User: Which surface of this Acidianus transferase does the nanobody cover?

Target: MDGKIPLEGEVYLDGEKVDARLFLHVKGYNRARVTHVDIEGEKIKGLIKPRHSVYPLVNWKNNSVEIDIGEHKLKVIIPSLPLDFSSNLYVGGKGKGLFIGFHKEQLRVLEDVARKIGVEPISRSKK

Starting nanobody: EVQLVESGGGVVQPGGSLRLSCVASRIDYKLPSIAWYRQTPGNQRDWLATILSSGTASYADSVKGRFTVSRDNAKNTVYLQMNSLRPEDTALYYCRDLLYDYWGQGTLVTVSS

Co-folded model of the target and the binder:
Amino acid sequence: MDGKIPLEGEVYLDGEKVDARLFLHVKGYNRARVTHVDIEGEKIKGLIKPRHSVYPLVNWKNNSVEIDIGEHKLKVIIPSLPLDFSSNLYVGGKGKGLFIGFHKEQLRVLEDVARKIGVEPISRSKK
Amino acid sequence: EVQLVESGGGVVQPGGSLRLSCVASRIDYKLPSIAWYRQTPGNQRDWLATILSSGTASYADSVKGRFTVSRDNAKNTVYLQMNSLRPEDTALYYCRDLLYDYWGQGTLVTVSS
Repeated sequence: MDGKIPLEGEVYLDGEKVDARLFLHVKGYNRARVTHVDIEGEKIKGLIKPRHSVYPLVNWKNNSVEIDIGEHKLKVIIPSLPLDFSSNLYVGGKGKGLFIGFHKEQLRVLEDVARKIGVEPISRSKK
Repeated sequence: EVQLVESGGGVVQPGGSLRLSCVASRIDYKLPSIAWYRQTPGNQRDWLATILSSGTASYADSVKGRFTVSRDNAKNTVYLQMNSLRPEDTALYYCRDLLYDYWGQGTLVTVSS
């Protein structure tokens, strides 16, 4: 089962603020594991076709990341996620928008940060 | 072109308070999300706090409870209220525009007896 934890943030497409909903995606039956950030919005929908993905050269510096998608530039600001990554990310098309996926080492950092915003992994002792 | 301008730095005794301000050089440029950093000589800039245009804020553990970031959108200004200052808070303080990654020149805060 998958869950979505709403995040507060701002999204800019080519310098213009757009309406968007941001979620921290939690995946795993019997335990919650942080996996990716979903970005949903009418102006975001279709920037990447479903089942397509890209590996942009990005720097997630503190609370923001800039992502080049074709000729578009997406800026995402999420104050609750102060990350410091200097490697490629997964960015893929999904339903009403897109998602930002993370490599294994980045996931460990993301999960530590998510606990400070109240997202706790489900203990192995839970049934 | 937009430049950020920090102000409000100075010399203060331990336990004292200062309020820093961050403004844009152009009156027609609405500040987006803003972050505060500080830097000591020979070190990288340390993130302190971030505030969205909506007013939602987040803090580094090192300053949580002592520093408060706020904004007055009518004045197009972002503030950093620093309380219970310690000698370790002595640094050059910067604001950063998170949309276009503009930086200011910094304002010096010195905490000493």

Expert: It covers a patch of strands and loops. The target's Tyr12, Ile77 and Pro79 offer nonpolar surface, while its Glu8, Glu10, Asn62, Asn63 and Lys75 offer polar partners. All structures and outcomes here are computed predictions, untested by experiment.

User: What does Leu99Ile do in the binder's CDR3?

Expert: Leu99 rests against target Tyr12, and its backbone hydrogen-bonds to target Lys75. The replacement is predicted to improve binding, so this mutant becomes the working design. Ile99 loses that bond but touches both Tyr12 and Gly15 of the target, and binder Ser54 gains a backbone bond to target Glu10. Isoleucine's shape may fit this spot better.

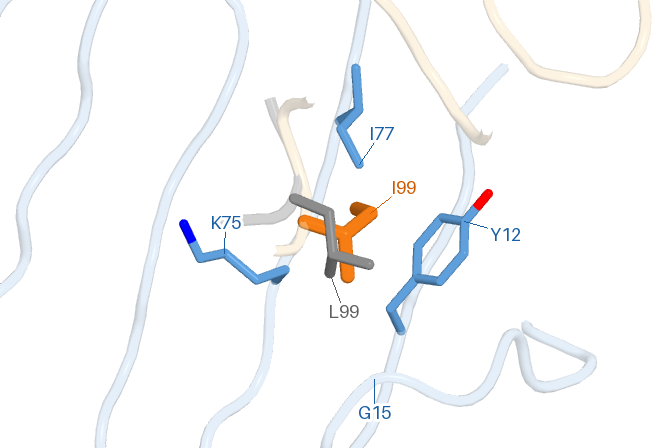
Leu99Ile near target Tyr12 and Gly15, with the old side chain gray, the new one orange and target residues blue. Dashes in these pictures mark polar contacts in a single prediction; the discussion ignores those that don't recur across predictions.

User: And Ser53His, in CDR2?

Expert: Ser53 hydrogen-bonds to target Glu10 and Lys17, with a backbone bond to Glu10 as well. The mutant is predicted to bind far worse. It has no reliable placement on the target; losing the hydroxyl's bonds may be costly in this particular sequence.

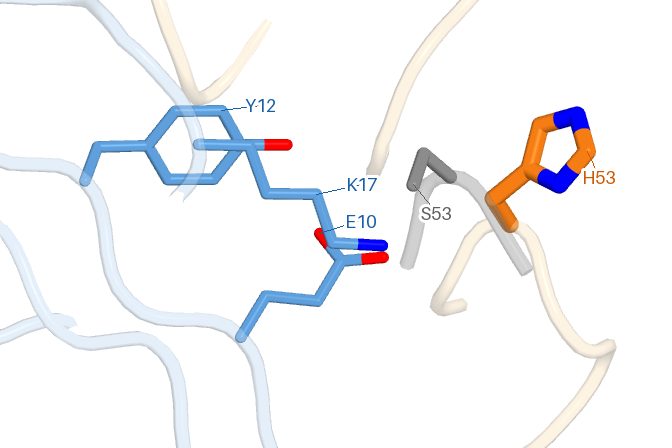
Ser53His beside target Glu10, Tyr12 and Lys17.

User: What about Leu52Gln + Ser53Thr + Ser54Phe?

Expert: Leu52 lies against target Gly9, Glu10, Ile77 and Pro79. Both serines bond to target Glu10, and Ser53 also to Lys17. Predicted affinity falls sharply, and no dependable bound structure emerges. Polar glutamine may suit leucine's site poorly, but the replacements cannot be judged separately.

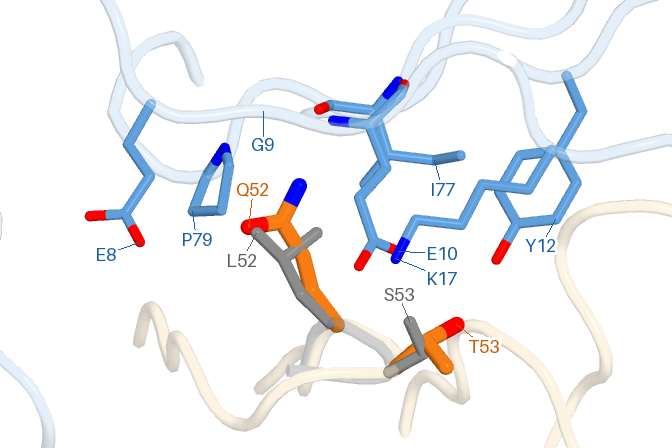
Leu52Gln and Ser53Thr overlaid on the earlier pose, near target Glu10, Ile77 and Pro79.

User: How does Ser33Arg + Thr56Tyr + Ile99Arg fare?

Expert: Ser33, in CDR1, bonds to target Glu10 and touches Ile77. Thr56, in CDR2, bonds to target Glu8, and Ile99 meets target Tyr12 and Gly15. Together the replacements are predicted to impair binding severely. The new contacts are uncertain, though such large side chains could crowd the interface, even where arginine's charge seems to suit an acidic neighbor.

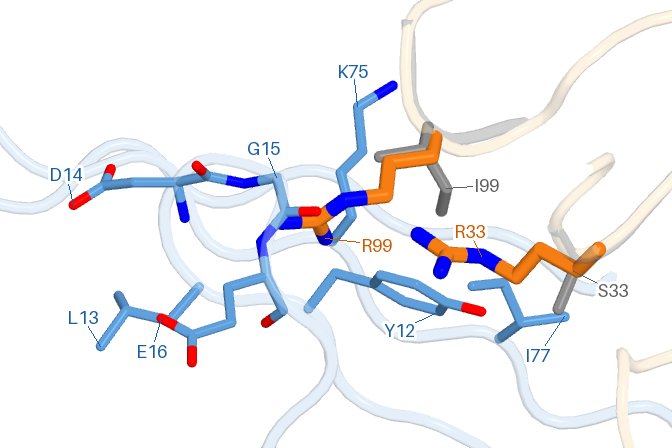
Ser33Arg and Ile99Arg overlaid on the earlier pose, near target Tyr12, Gly15 and Ile77.

User: What happens with Asp101Gln, in CDR3?

Expert: Asp101 forms a salt bridge with target Lys75, while sitting near the like charge of target Glu66. Predicted binding is greatly reduced, with no clear docking arrangement. The salt bridge probably outweighs any repulsion that a neutral side chain would relieve.

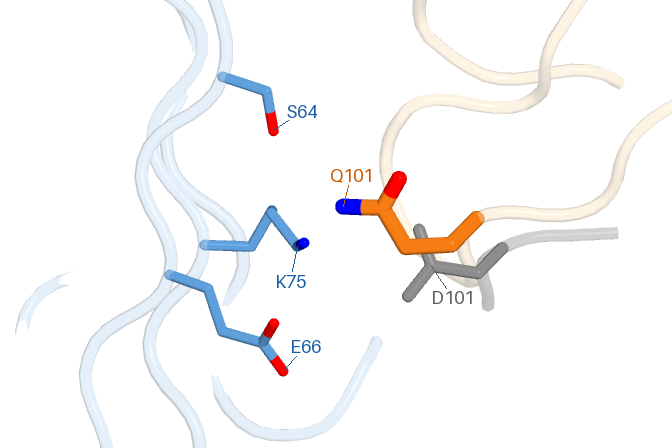
Asp101Gln beside target Ser64, Glu66 and Lys75.

User: And Thr50Lys, in CDR2?

Expert: Thr50 touches target Asn63 and hydrogen-bonds to it. Lysine is predicted to weaken binding greatly. The binder's position becomes uncertain, perhaps because a long, charged side chain cannot reproduce that short polar contact.

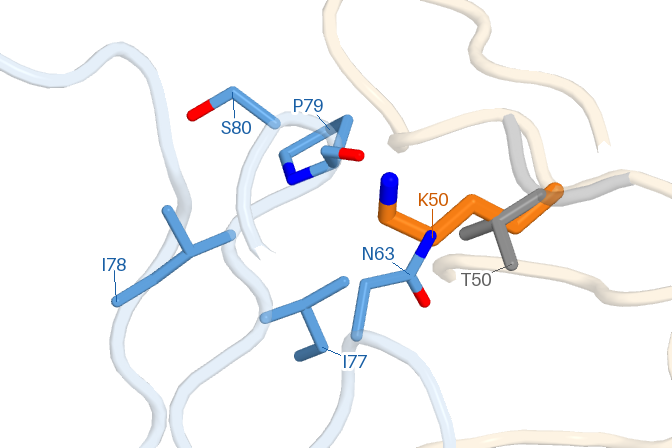
Thr50Lys overlaid on the earlier pose, near target Asn63, Ile77 and Pro79.

User: What does Ser33Asn do?

Expert: Ser33 bonds to target Glu10 and lies against target Ile77. This mutant is predicted to bind much worse, and its contacts cannot be assigned. Asparagine can still make hydrogen bonds, so its extra bulk is the likelier problem.

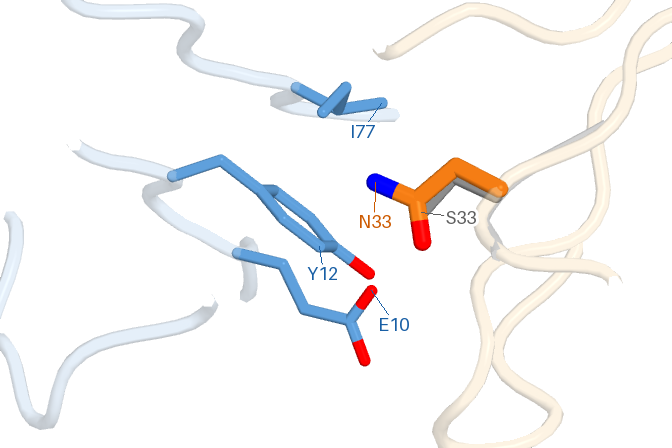
Ser33Asn overlaid on the earlier pose, near target Glu10, Tyr12 and Ile77.

User: What does Ser33Ala do?

Expert: The same contacts with target Glu10 and Ile77 are at stake. Predicted affinity rises, and Ala33 joins Ile99 in the working design. Alanine gives up the Glu10 bond, still touches Ile77 and gains a backbone bond to target Tyr12. Elsewhere, binder Trp47 loses contact with target Asn63 and Pro82, and binder Asp61 loses its salt bridge to target Lys116. Small size seems to matter more at position 33 than a hydroxyl does.

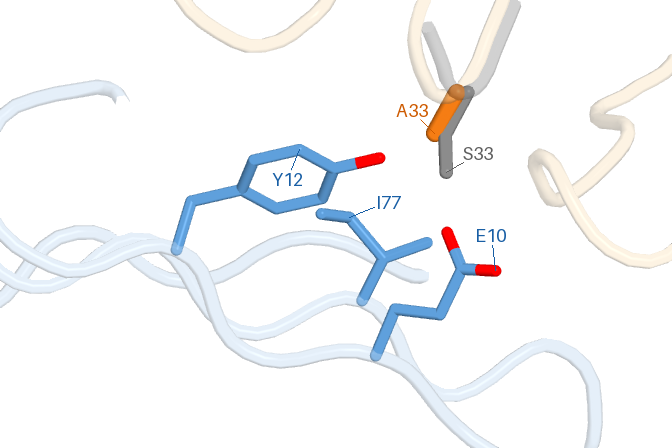
Ser33Ala beside target Glu10, Tyr12 and Ile77.

User: How about Gly55Leu, in CDR2?

Expert: Gly55 has no lasting contact with the target. The replacement is predicted to impair binding greatly, leaving no trustworthy pose. Contacts do not explain this, but the loop may need a backbone shape that glycine adopts more easily.

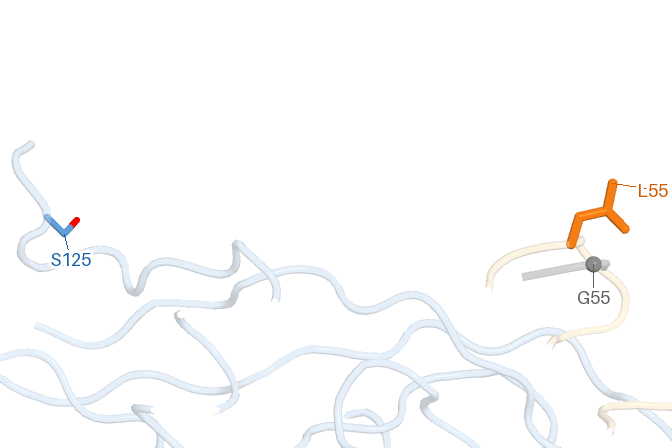
Gly55Leu near target Ser125.

User: And Pro32Asn, in CDR1?

Expert: Pro32 leans on target Tyr12. Predicted binding is essentially unchanged, so the working design keeps proline. Asn32 also touches Tyr12; binder Ala33 loses its backbone bond there, while binder Tyr37 gains a bond to target Asn62. These shifts may offset each other.

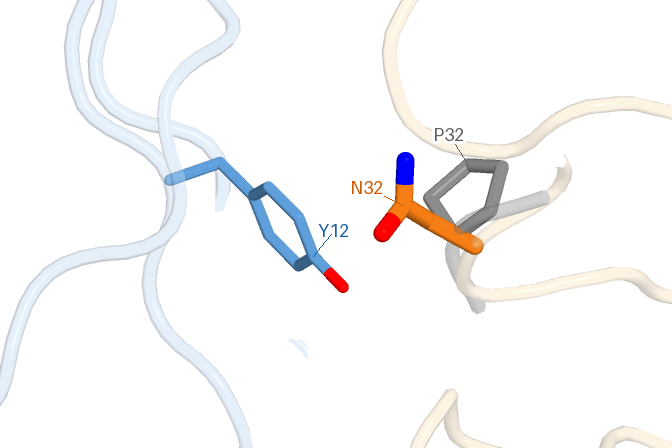
Pro32Asn beside target Tyr12.

User: What comes of Leu52Arg + Leu98Pro + Tyr100Thr?

Expert: Leu52 sits among target Gly9, Glu10, Ile77 and Pro79. In CDR3, Leu98 touches target Ile77 and makes a backbone bond to Lys75, while Tyr100 touches target Gly15. Predicted affinity falls steeply, with no settled bound arrangement. Arginine may fit the nonpolar site badly, or proline may distort CDR3, but neither effect is isolated.

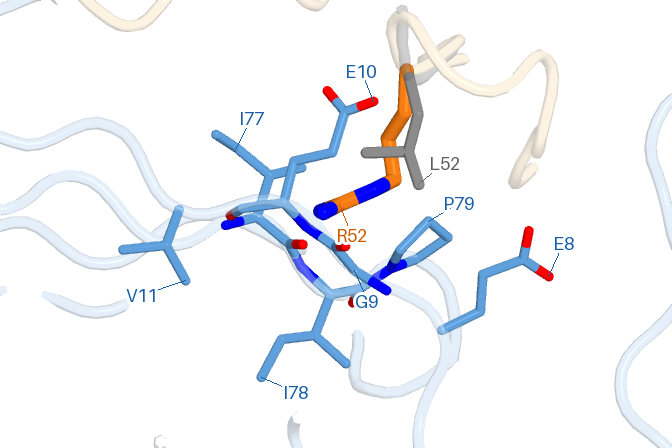
Leu52Arg overlaid on the earlier pose, near target Glu10, Ile77 and Pro79.

User: And Leu52Tyr alone?

Expert: Leu52 spans the space from target Gly9 and Glu10 to Ile77 and Pro79. The tyrosine mutant is predicted to bind far worse and cannot be placed reliably. Its rigid ring may be too large for that space.

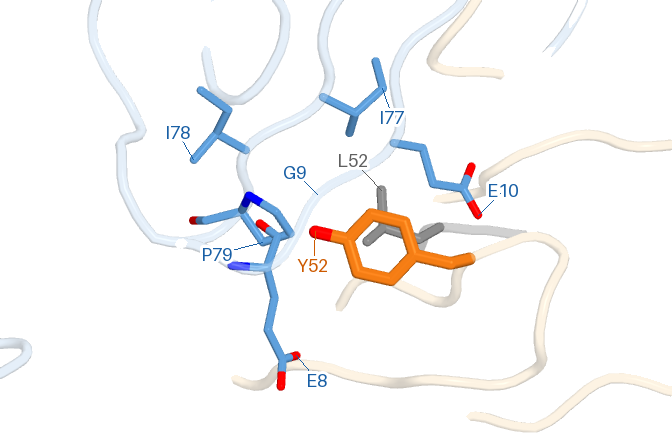
Leu52Tyr among target Gly9, Glu10, Ile77 and Pro79.

User: What about Leu98Glu?

Expert: Leu98 has its side chain on target Ile77 and its backbone bonded to target Lys75. Glutamate is predicted to weaken binding. It only grazes target Ser64, Lys75 and Ile77, and binder Ile99 loses target Gly15, although the framework gains contacts with target Asn62 and Asn63. A charged group seems a poor substitute for nonpolar packing, even with a lysine nearby.

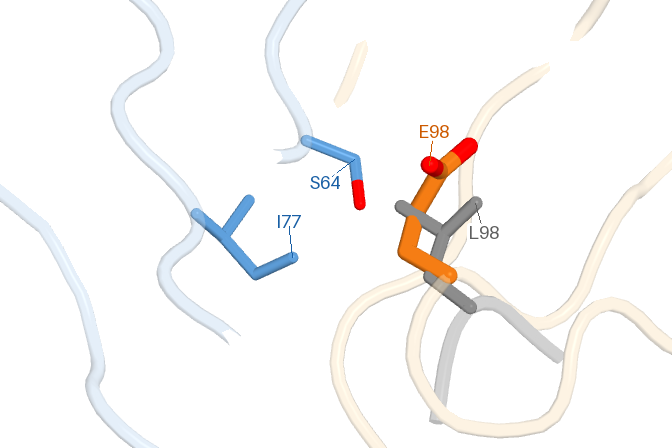
Leu98Glu beside target Ser64 and Ile77.

User: How does Thr50Ser + Leu98Met + Tyr100Leu compare?

Expert: Thr50 engages target Asn63, Leu98 target Lys75 and Ile77, and Tyr100 target Gly15. Predicted binding is much reduced. Met98 keeps leucine's contacts, but Ser50 hardly reaches Asn63 and Leu100 finds no consistent partner. Binder Ala33 also loses target Ile77, and binder Ser58 its bond to target Pro79. Several losses may add up, with no single replacement clearly responsible.

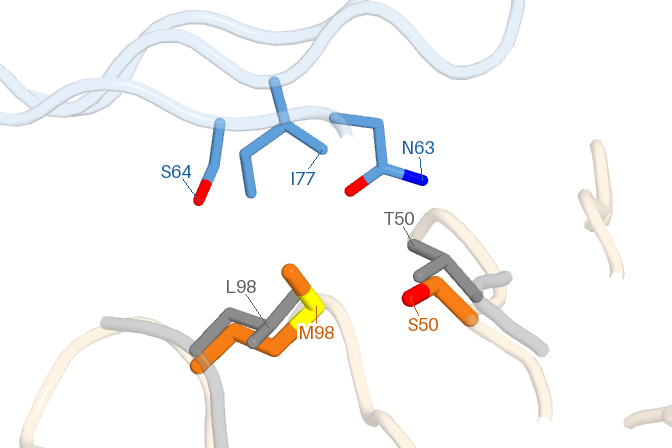
Thr50Ser and Leu98Met near target Asn63, Ser64 and Ile77.

User: And Thr56Ser?

Expert: Thr56 lies against target Glu8 and hydrogen-bonds to it. Serine is predicted to impair binding greatly. It keeps both interactions, while binder Ser58 loses a bond to target Asn63. The contacts do not readily explain so large a drop.

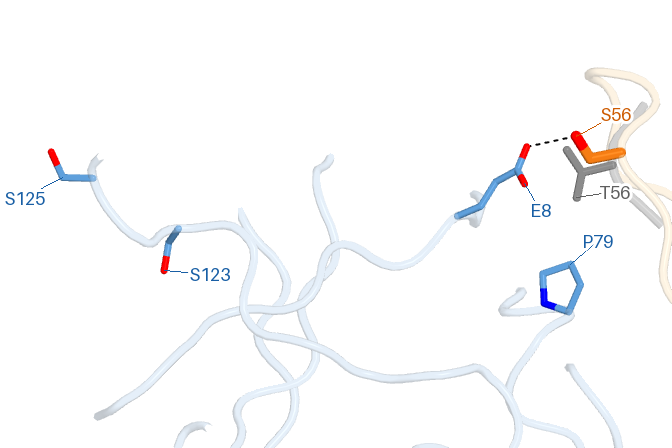
Thr56Ser near target Glu8 and Pro79.

User: What happens with Ser53Gly?

Expert: Ser53 bonds to target Glu10 and Lys17. Predicted affinity falls a long way, and the bound structure is uncertain. Glycine removes the side chain and adds flexibility, which may unsettle the CDR2 backbone where it meets Glu10.

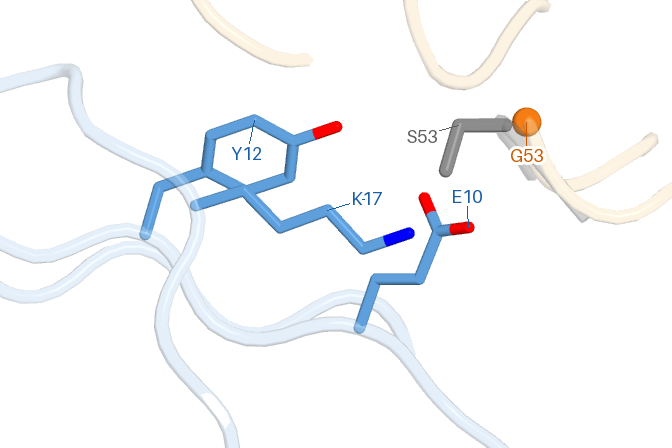
Ser53Gly beside target Glu10, Tyr12 and Lys17.

User: And Leu52Phe?

Expert: Leu52 still contacts target Gly9, Glu10, Ile77 and Pro79. Phenylalanine is predicted to weaken binding severely, with no credible pose. Taken with tyrosine, this suggests that the ring's bulk or shape is the obstacle, and that being hydrophobic is not enough.

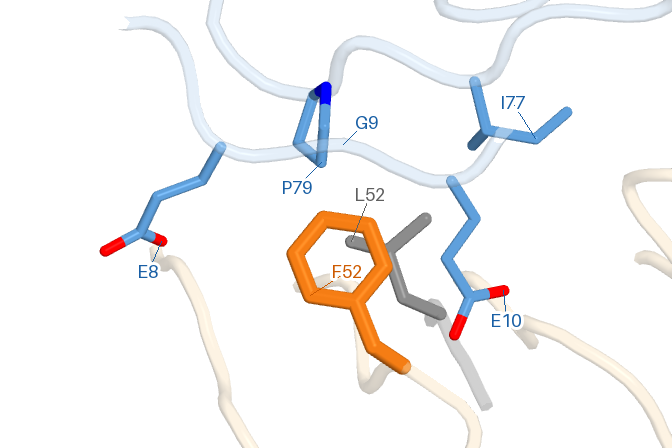
Leu52Phe among target Gly9, Glu10, Ile77 and Pro79.

User: What about Asp28Ser + Ser53His + Ile99Ala?

Expert: Asp28, in CDR1, makes no regular target contact. Ser53 bonds to target Glu10 and Lys17, and Ile99 touches target Tyr12 and Gly15. This mutant is predicted to bind better and becomes the working design. Ser28 also lacks a steady partner, His53 keeps only the backbone bond to Glu10, and Ala99 retains isoleucine's contacts. Binder Ala33 now packs against target Tyr12, perhaps because the smaller residue 99 allows a closer fit. No replacement can take the credit alone. Since Ser53His by itself is predicted to impair binding greatly in an earlier design, its effect appears to depend on the surrounding sequence.

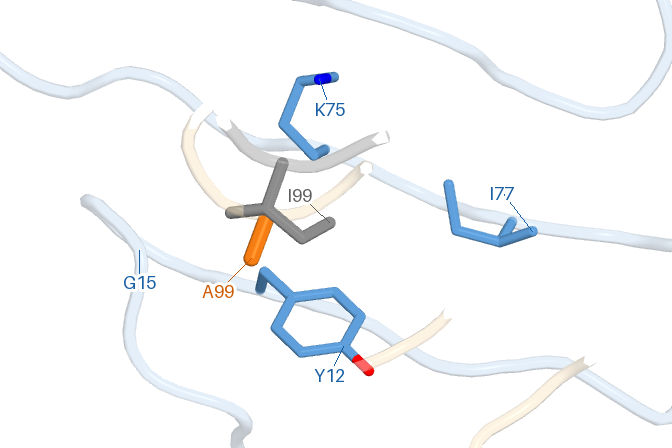
Ile99Ala near target Tyr12, Gly15, Lys75 and Ile77.

User: How does Ala99Val fare?

Expert: Ala99 touches target Tyr12 and Gly15. Predicted binding is reduced, so alanine stays. Val99 keeps Tyr12 but loses Gly15, and binder Ala33 no longer packs against Tyr12. Size alone is an unlikely explanation, since the larger isoleucine reaches both target residues. Contact with Gly15 may be what separates alanine and isoleucine from valine and leucine.

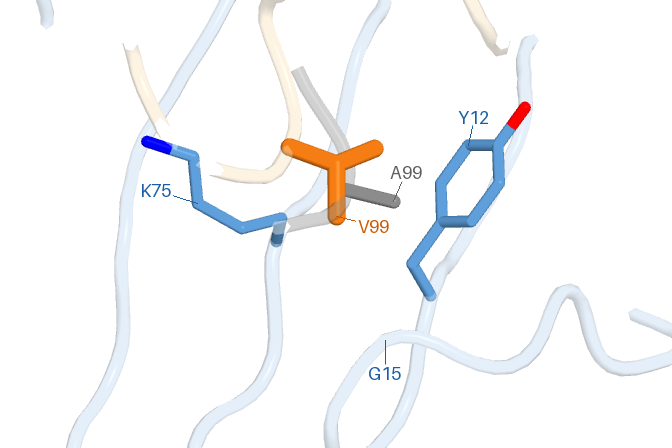
Ala99Val near target Tyr12, Gly15 and Lys75.

User: Which design is best overall?

Expert: The one carrying Asp28Ser + Ser33Ala + Ser53His + Leu99Ala, which is predicted to bind far better than the start and has a confidently modelled interface.

Final nanobody: EVQLVESGGGVVQPGGSLRLSCVASRISYKLPAIAWYRQTPGNQRDWLATILHSGTASYADSVKGRFTVSRDNAKNTVYLQMNSLRPEDTALYYCRDLAYDYWGQGTLVTVSS

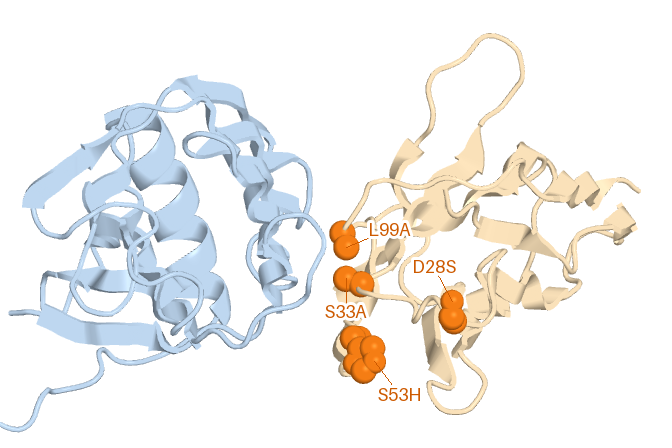
The final complex, with the target pale blue, the binder pale orange and side chains that differ from the start as orange spheres.

User: What does this target want from a binder?

Expert: The predictions favor closely fitting nonpolar side chains over the target's Tyr12, Ile77 and Pro79. On the binder, that means alanine at 33, leucine at 52 and 98, and a residue at 99 that meets both target Tyr12 and Gly15, as alanine does here.

Around that core, they favor short polar side chains: binder Thr50 for target Asn63, Thr56 for target Glu8, and acidic Asp101 for target Lys75. The binder's backbone at 53 and 54 holds target Glu10, with glycine preferred at 55. Position 32 tolerates asparagine, while histidine at 53 is favored only in combination with other replacements.

They disfavor larger residues at binder positions 33 and 55, aromatic rings at 52, lysine at 50, glutamate at 98 and a neutral glutamine at 101. Smaller is not always safer, since glycine at 53 and serine at 56 are both predicted to weaken binding greatly.